# Nanobody variants against a cyanobacterial FAS1 domain-containing protein

The target was a FAS1 domain-containing protein from Cyanobacteriota.

Target sequence: MAIMRSSKTKQWMVGFASVGAAALLAACGASEPTVETEAGQAPTTTEESATDPMAGGDTMAEGDTVVDVAASDEDFSILVEAIEAADLTETLSASGPVTVFAPTNEAFEALPEGTLDELLLPENQDLLRQVLTYHVLQDEVPAAEVTTGEVPTAAGTPVSIQVDDATGEVMVNEAMVVTPDIQASNGVIHAIDAVILPPGLTL

Starting nanobody, numbered sequentially along the chain: EVQLVESGGGLVQPGRSLTLSCAASGFTFRIFLMGWYRQAPGKQRELVAAIIGRYTAYADSVKGRFTISRDNAKNSIYLQMNSLRPEDTALYYCAARILDDIFPFYWGQGTQVTVSS

In silico complex, binder last:
């Protein structure tokens, strides 16, 4: 009856830290020469975290695409990391008009323990692309134009939108829009409180 | 030229099995998703099964009955459809997405599956 701990033991037990050290074998194609080796390249990760797109909570005036706006907001720092890991930065910056349902950092942290780390693994990039494109509409849809119904996404399957007539609350699948209508030059961002997953996909 | 070529459709009785195949050619970028979608008359196209890197996705209506597999050497996917039902009657499309063009899907011409007694 003491079922306990198996999930914790699983995470603790695998000693992922030791396995993580092996990830430096990604020298193939030199994708991380700046990233992994000890001395100077360790700062590559530091440089990424030290880049100041997140330091300002301020909206940047220049080049204010959906990616730029997200990068300027600390509450989307995990989303920006995911976009970069999926190699979608240029695609989303060049696309338009788009709507992005942007999970906050809290939304990502509500995922089951270890799920985000798994999505961000290089071998899961294809999965991450599918998950991220499920958050993208290929049209600019301000909150005032949102209606209850199914809406196609860039992932090839629709999201279900529900608008509560009494409160104006908007749900996207099981996620609630917590901050609508964050403007960008190529579209609009709606912050959501949960990560939405394409149907049929289990993490 | 980019091509997705489906085959294996046909008329089968309920409870029987069918295997669909799709071969991809002419793609110059890596295909990160290959899968099967279907469209029944008067309905929207829906996911049946897809391979996304090392992951698979299945529609709830086909879980346990259909199995998708891939032969990377041939750039081909297969759909084993067991325990077919009349509700599985549809035009089945092969679909692909490539790394450098994440918004549009590439589609085959479709292969008809009809399940009736």
């Amino acid at each position: 009856m003491a079922i306990m701990r198996s999930s914790k033991t699983k995470q603790w037990m695998v000693g992922f830290a030791s396995v993580g050290a092996a990830a430096l074998l990604a020298a193939c194609g030199a994708s991380e020469p700046t990233v992994e080796t000890e001395a100077g390249q360790a700062p590559t990760t530091t440089e990424e975290s030290a880049t100041d797109p997140m330091a300002g909570g301020d909206t940047m005036a220049e080049g204010d695409t959906v990616v730029d706006v997200a990068a300027s907001d600390e509450d989307f720092s995990i989303l920006v990391e995911a976009i970069e890991a999926a190699d979608l930065t240029e695609t989303l910056s060049a696309s338009g008009p788009v709507t992005v349902f942007a999970p906050t950092n809290e939304a990502f942290e509500a995922l089951p323990e270890g799920t985000l780390d798994e999505l961000l693994l290089p071998e899961n990039q294809d999965l991450l692309r599918q998950v991220l494109t499920y958050h993208v509409l290929q049209d600019e849809v301000p909150a005032a134009e949102v209606t209850t119904g199914e809406v196609p996404t860039a992932a090839g399957t629709p999201v279900s939108i529900q608008v509560d007539d009494a409160t104006g609350e908007v749900m996207v699948n099981e996620a609630m829009v917590v901050t609508p209508d964050i403007q960008a030059s190529n579209g609009v961002i709606h912050a959501i409180d949960a990560v939405i997953l394409p149907p049929g996909l289990t993490l | 030229e980019v091509q997705l070529v489906e085959s294996g459709g046909g008329l089968v009785q309920p409870g029987r099995s069918l295997t669909l195949s799709c071969a991809a050619s002419g793609f110059t970028f890596r295909i990160f998703l290959m899968g099967w979608y279907r469209q029944a008359p008067g309905k929207q196209r829906e996911l049946v099964a897809a391979i996304i890197g090392r992951y698979t996705a299945y529609a709830d209506s086909v879980k346990g009955r259909f199995t998708i597999s891939r032969d990377n050497a041939k750039n081909s996917i297969y759909l084993q459809m067991n325990s077919l039902r009349p509700e599985d009657t549809a035009l089945y499309y092969c679909a692909a997405r490539i790394l450098d063009d994440i918004f549009p899907f590439y589609w085959g011409q479709g292969t008809q599956v009809t399940v009736s007694s």

All structures and binding outcomes here were computed; none was measured.

## The CDR3 loop

The first variant carried R97L, replacing a binder arginine that hydrogen-bonded to the target's helical residues Q130 and T133 and to the backbone of its A154. The edit was predicted to weaken binding, so the starting design remained the incumbent. The variant could not be placed reliably on the target, probably because a leucine side chain can make none of those hydrogen bonds.

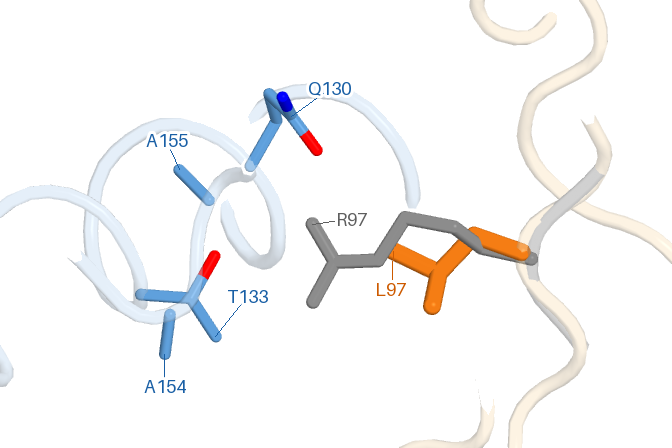
R97L laid onto the earlier pose, with the old side chain in gray, the new one in orange, and target residues Q130, T133, A154 and A155 in blue. Only one of the repeated predictions is pictured each time, with dashes for its possible hydrogen bonds; some don't hold up in repeat predictions, and the text doesn't count them.

P104K changed a proline that had no consistent contact with the target. The calculation favored it, and this variant became the incumbent. The lysine found no regular partner either, but the pose shifted and binder F103 gained a contact with target T91. Removing the proline may have let the loop settle differently, though the contacts at position 104 do not explain the gain.

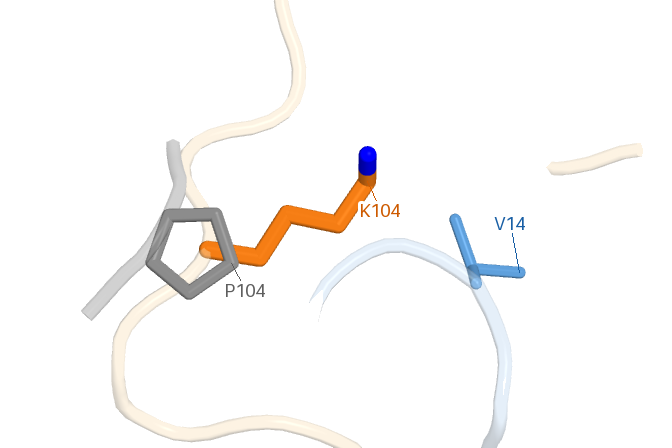
P104K near target V14, with the old binder laid onto the new pose.

Next door, F103I replaced a ring that lay against target T91, L92, S95, T133, V136, Q138 and A154. This was predicted to be deleterious and was not kept. The pose moved, and the isoleucine touched only Q138, suggesting that a shorter, branched side chain could not cover this broad patch.

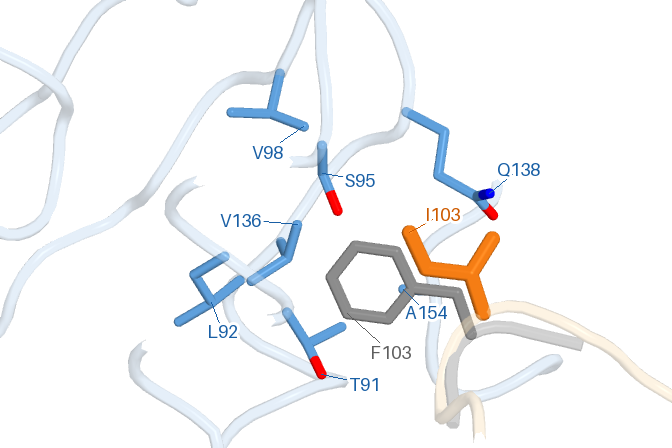
F103I among target T91, L92, S95, V98, V136, Q138 and A154.

F105L altered the loop's other nearby phenylalanine, which rested on target A155 and G156. The calculation disfavored the edit. Leucine reached only G156, and binder R30 lost both its salt bridge to target D126 and its proximity to target R129. Alanine and glycine leave the backbone exposed, a surface that may suit a flat ring better.

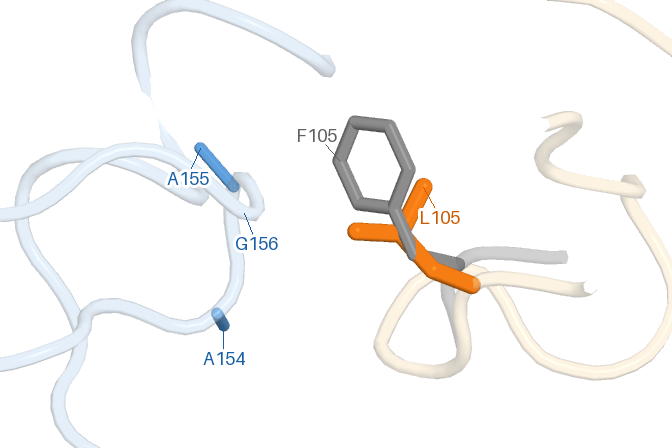
F105L beside target A154, A155 and G156.

F105N put a small polar amide in place of the same ring over A155 and G156. It too was predicted to weaken binding, and F105 stayed. Asparagine made no lasting contact and the pose shifted: binder I102 and F103 picked up target A154 and L137, respectively, while binder R30 and F32 let go of target D126. Losing the ring's packing seems to have disturbed the interface as far away as CDR1.

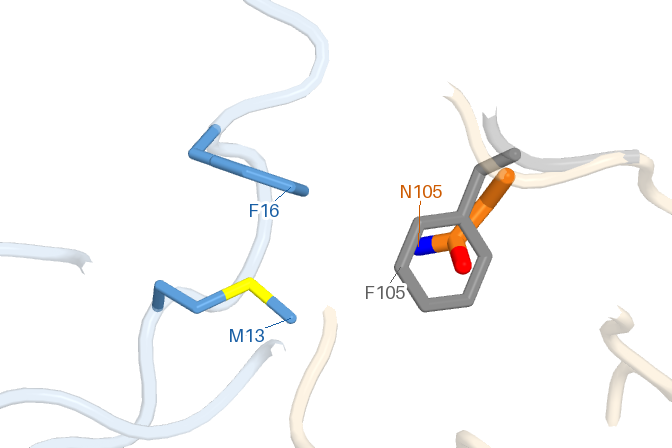
F105N with target M13 and F16, the old binder laid onto the new pose.

R97T exchanged the arginine that engaged target Q130, T133 and the A154 backbone for a short side chain bearing a hydroxyl. It was strongly disfavored by the calculation and was dropped. As with leucine, no dependable pose emerged. Polarity alone was apparently not enough, and bridging these target residues probably takes arginine's reach and multiple hydrogen-bond donors.

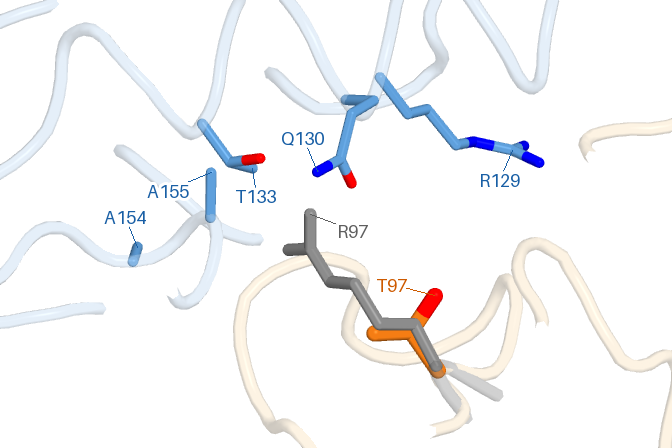
R97T laid onto the earlier pose, with target R129, Q130, T133, A154 and A155.

## CDR1 and CDR2

In CDR1, R30Y removed an arginine that formed a salt bridge with target D126 but also sat near the positive target R129. The edit was predicted to be neutral, and the incumbent stood. Tyrosine lay against D126 and hydrogen-bonded to it, while binder I102 gained target T133. These contacts, with relief of the charge repulsion, may have offset the lost salt bridge.

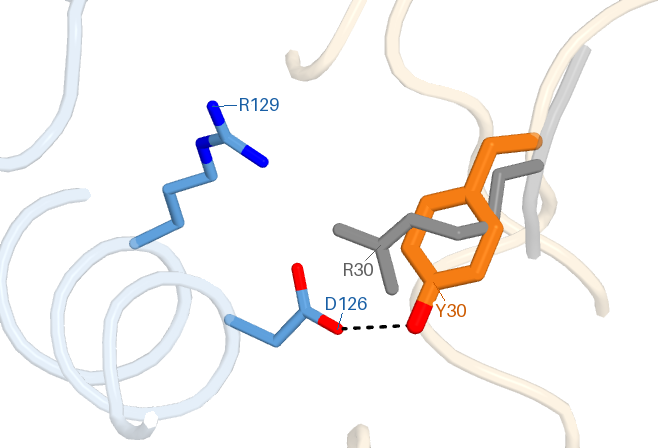
R30Y beside target D126 and R129.

In CDR2, I52L swapped an isoleucine nestled against target D126 and Q130 for its isomer. Binding was predicted to weaken greatly, so I52 was retained. With no trustworthy pose for the variant, the cause is uncertain, but the fit against this helix may depend on exactly where the side chain branches.

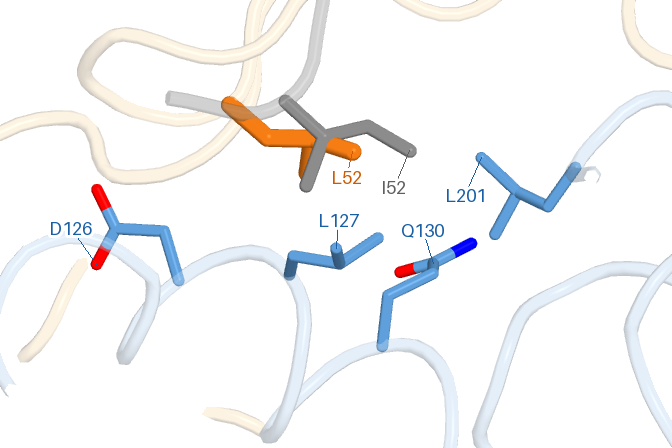
I52L with target D126, L127, Q130 and L201.

A57L enlarged an alanine that only grazed target G200 and L201, in a loop near the C-terminus. The calculation strongly favored it, and the new incumbent carried both P104K and A57L. Leucine packed against both residues; as the pose adjusted, binder framework residue L47 met target T157 and binder I102 left target T91. The longer nonpolar side chain most likely filled space that alanine had left empty.

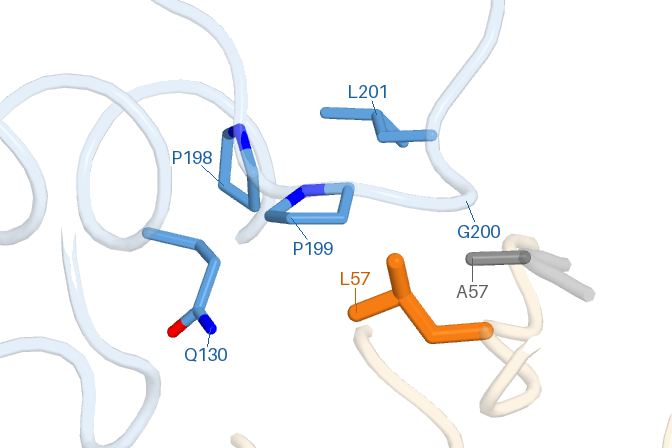
A57L with target Q130, P198, P199, G200 and L201.

## Aromatic contacts and the surface around target R129

F103T put a small polar residue in place of the ring, which now touched target T91, S95, T133, V136, Q138 and A154. This was predicted to be highly deleterious and was set aside. In a shifted pose, threonine merely brushed T91, Q138 and A154. Binder Y55 gained a hydrogen bond to target N124 and binder I102 reached target R129, but these apparently could not repay the lost packing.

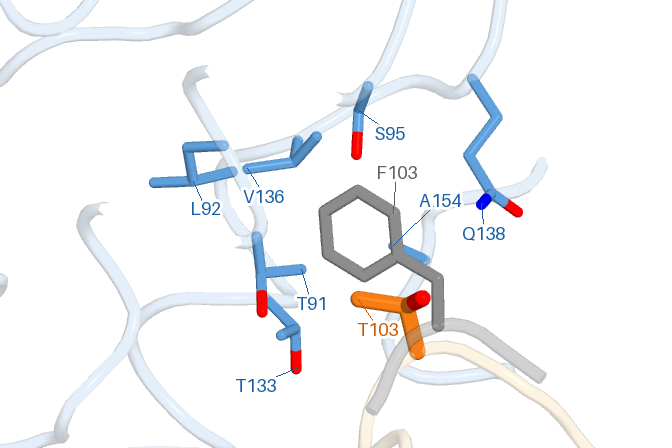
F103T among target T91, L92, S95, T133, V136, Q138 and A154.

R30G removed altogether the side chain that paired with target D126 and lay close to target R129. Predicted binding was essentially unchanged, and the incumbent kept its arginine. Glycine made no persistent contact. Together with the tyrosine result, this suggests that position 30 contributed little overall, perhaps because arginine's attraction and repulsion roughly cancelled.

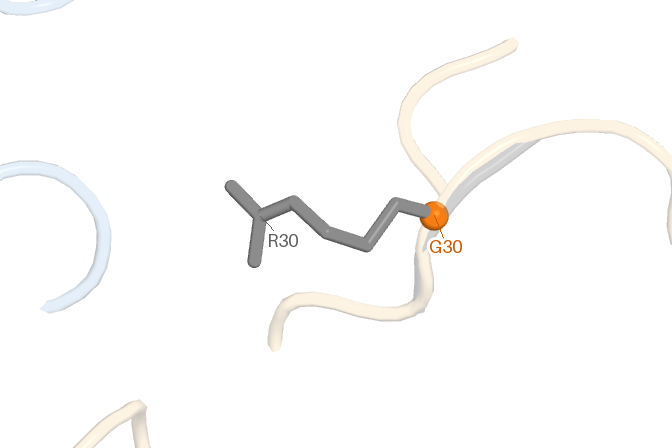
R30G with the old binder laid onto the new pose and no target residue near enough to be drawn.

Y55L replaced a CDR2 tyrosine that leaned on target N124 and L127. The variant was heavily disfavored by the calculation and went no further. Leucine held L127 but not N124, and although binder R54 gained target E123, binder L47 lost target T157. The longer aromatic side chain was probably needed to span both N124 and L127.

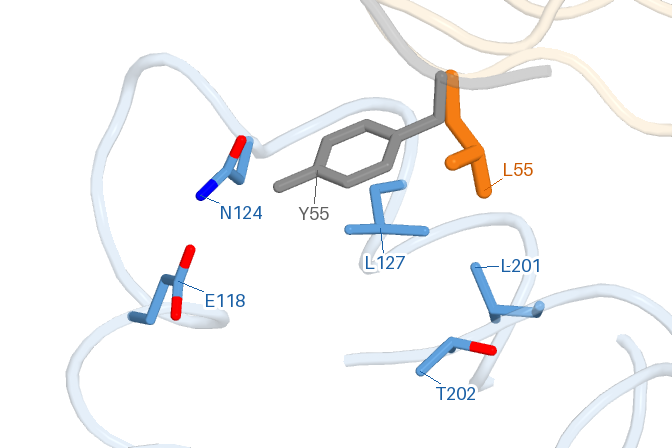
Y55L with target E118, N124, L127, L201 and T202.

F103Q placed a flexible amide where the ring covered target T91, S95, T133, V136, Q138 and A154. A large loss of binding was predicted, and F103 again stayed. Glutamine touched T91 and hydrogen-bonded to S95, with a backbone hydrogen bond to Q138, and binder Y55 bonded to target N124. Hydrogen bonds form at the cost of bonds to water, and all three replacements at this position point to the ring's broad nonpolar face as what mattered.

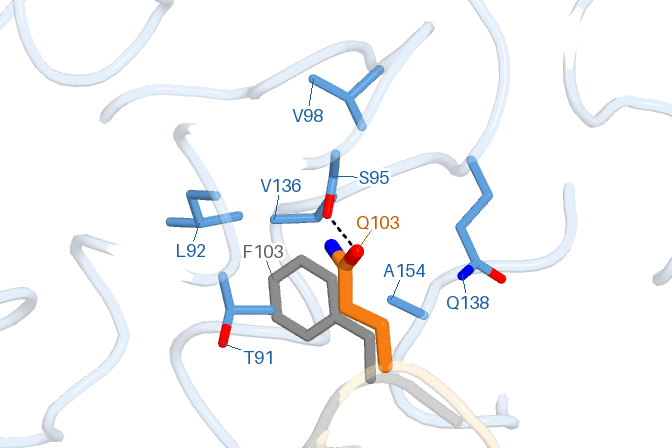
F103Q among target T91, L92, S95, V98, V136, Q138 and A154, with the old binder laid onto the new pose.

F105W enlarged the ring that sat on target A155 and G156. It was predicted to weaken binding sharply and was not carried forward. Tryptophan kept both contacts and added a hydrogen bond to the target's A154 backbone; elsewhere, binder I102 gained target T133 and binder L47 lost target T157. These contacts do not readily explain so large a penalty, although the extra bulk may have disturbed how the framework sat on the target strand.

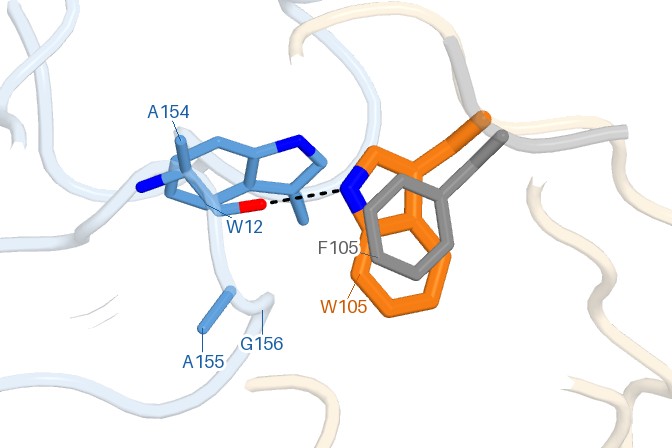
F105W with target W12, A154, A155 and G156.

L99D introduced a negative charge where a CDR3 leucine had rested against target R129. The edit was predicted to be beneficial, and the variant became the incumbent. Aspartate formed a salt bridge with R129, and binder I102 also came to lie against that arginine. A complementary charge probably suited it better than nonpolar contact alone.

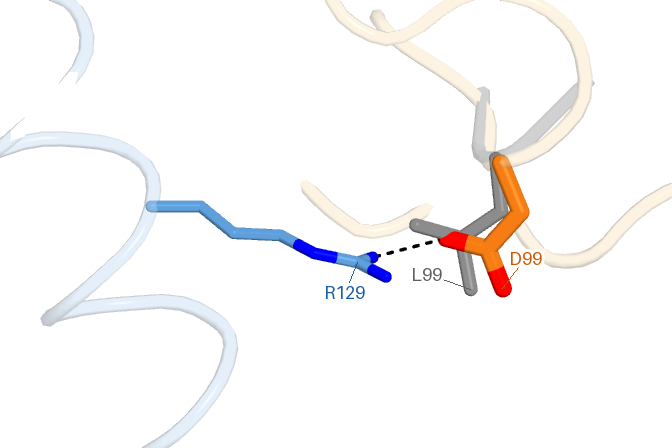
L99D beside target R129.

## The whole interface

The best design combined P104K, A57L and L99D. The calculation favored it over the start by a large margin, and its interface was predicted with confidence.

Final nanobody: EVQLVESGGGLVQPGRSLTLSCAASGFTFRIFLMGWYRQAPGKQRELVAAIIGRYTLYADSVKGRFTISRDNAKNSIYLQMNSLRPEDTALYYCAARIDDDIFKFYWGQGTQVTVSS

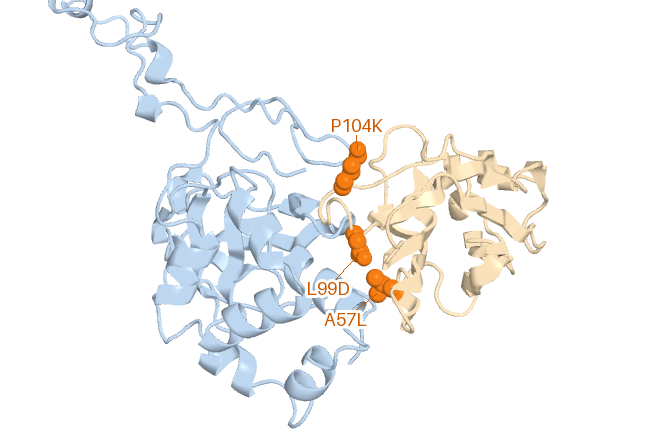
The final complex, with the target in pale blue, the binder in pale orange, and the side chains changed by A57L, L99D and P104K as orange spheres.

Along the target helix from D126 to T133, the predictions favor binder R97 for its hydrogen bonds, the branched shape of I52 against D126 and Q130, and an aspartate at 99 facing R129. They also favor three aromatic binder residues: Y55 across target N124 and L127, F103 on the broad patch that includes target T91, V136 and A154, and F105 over target A155 and G156. Leucine is preferred to alanine at binder position 57, where it reaches target G200 and L201, and lysine to proline at 104, apparently for indirect reasons. Binder position 30 tolerated both tyrosine and glycine.

The predictions argue against shortening R97, moving the branch of I52, trading any of those three rings for aliphatic side chains, putting polar ones at 103 or 105, or enlarging F105 to tryptophan. At the two phenylalanine positions, added hydrogen bonds were no substitute for the modelled fit of the original ring.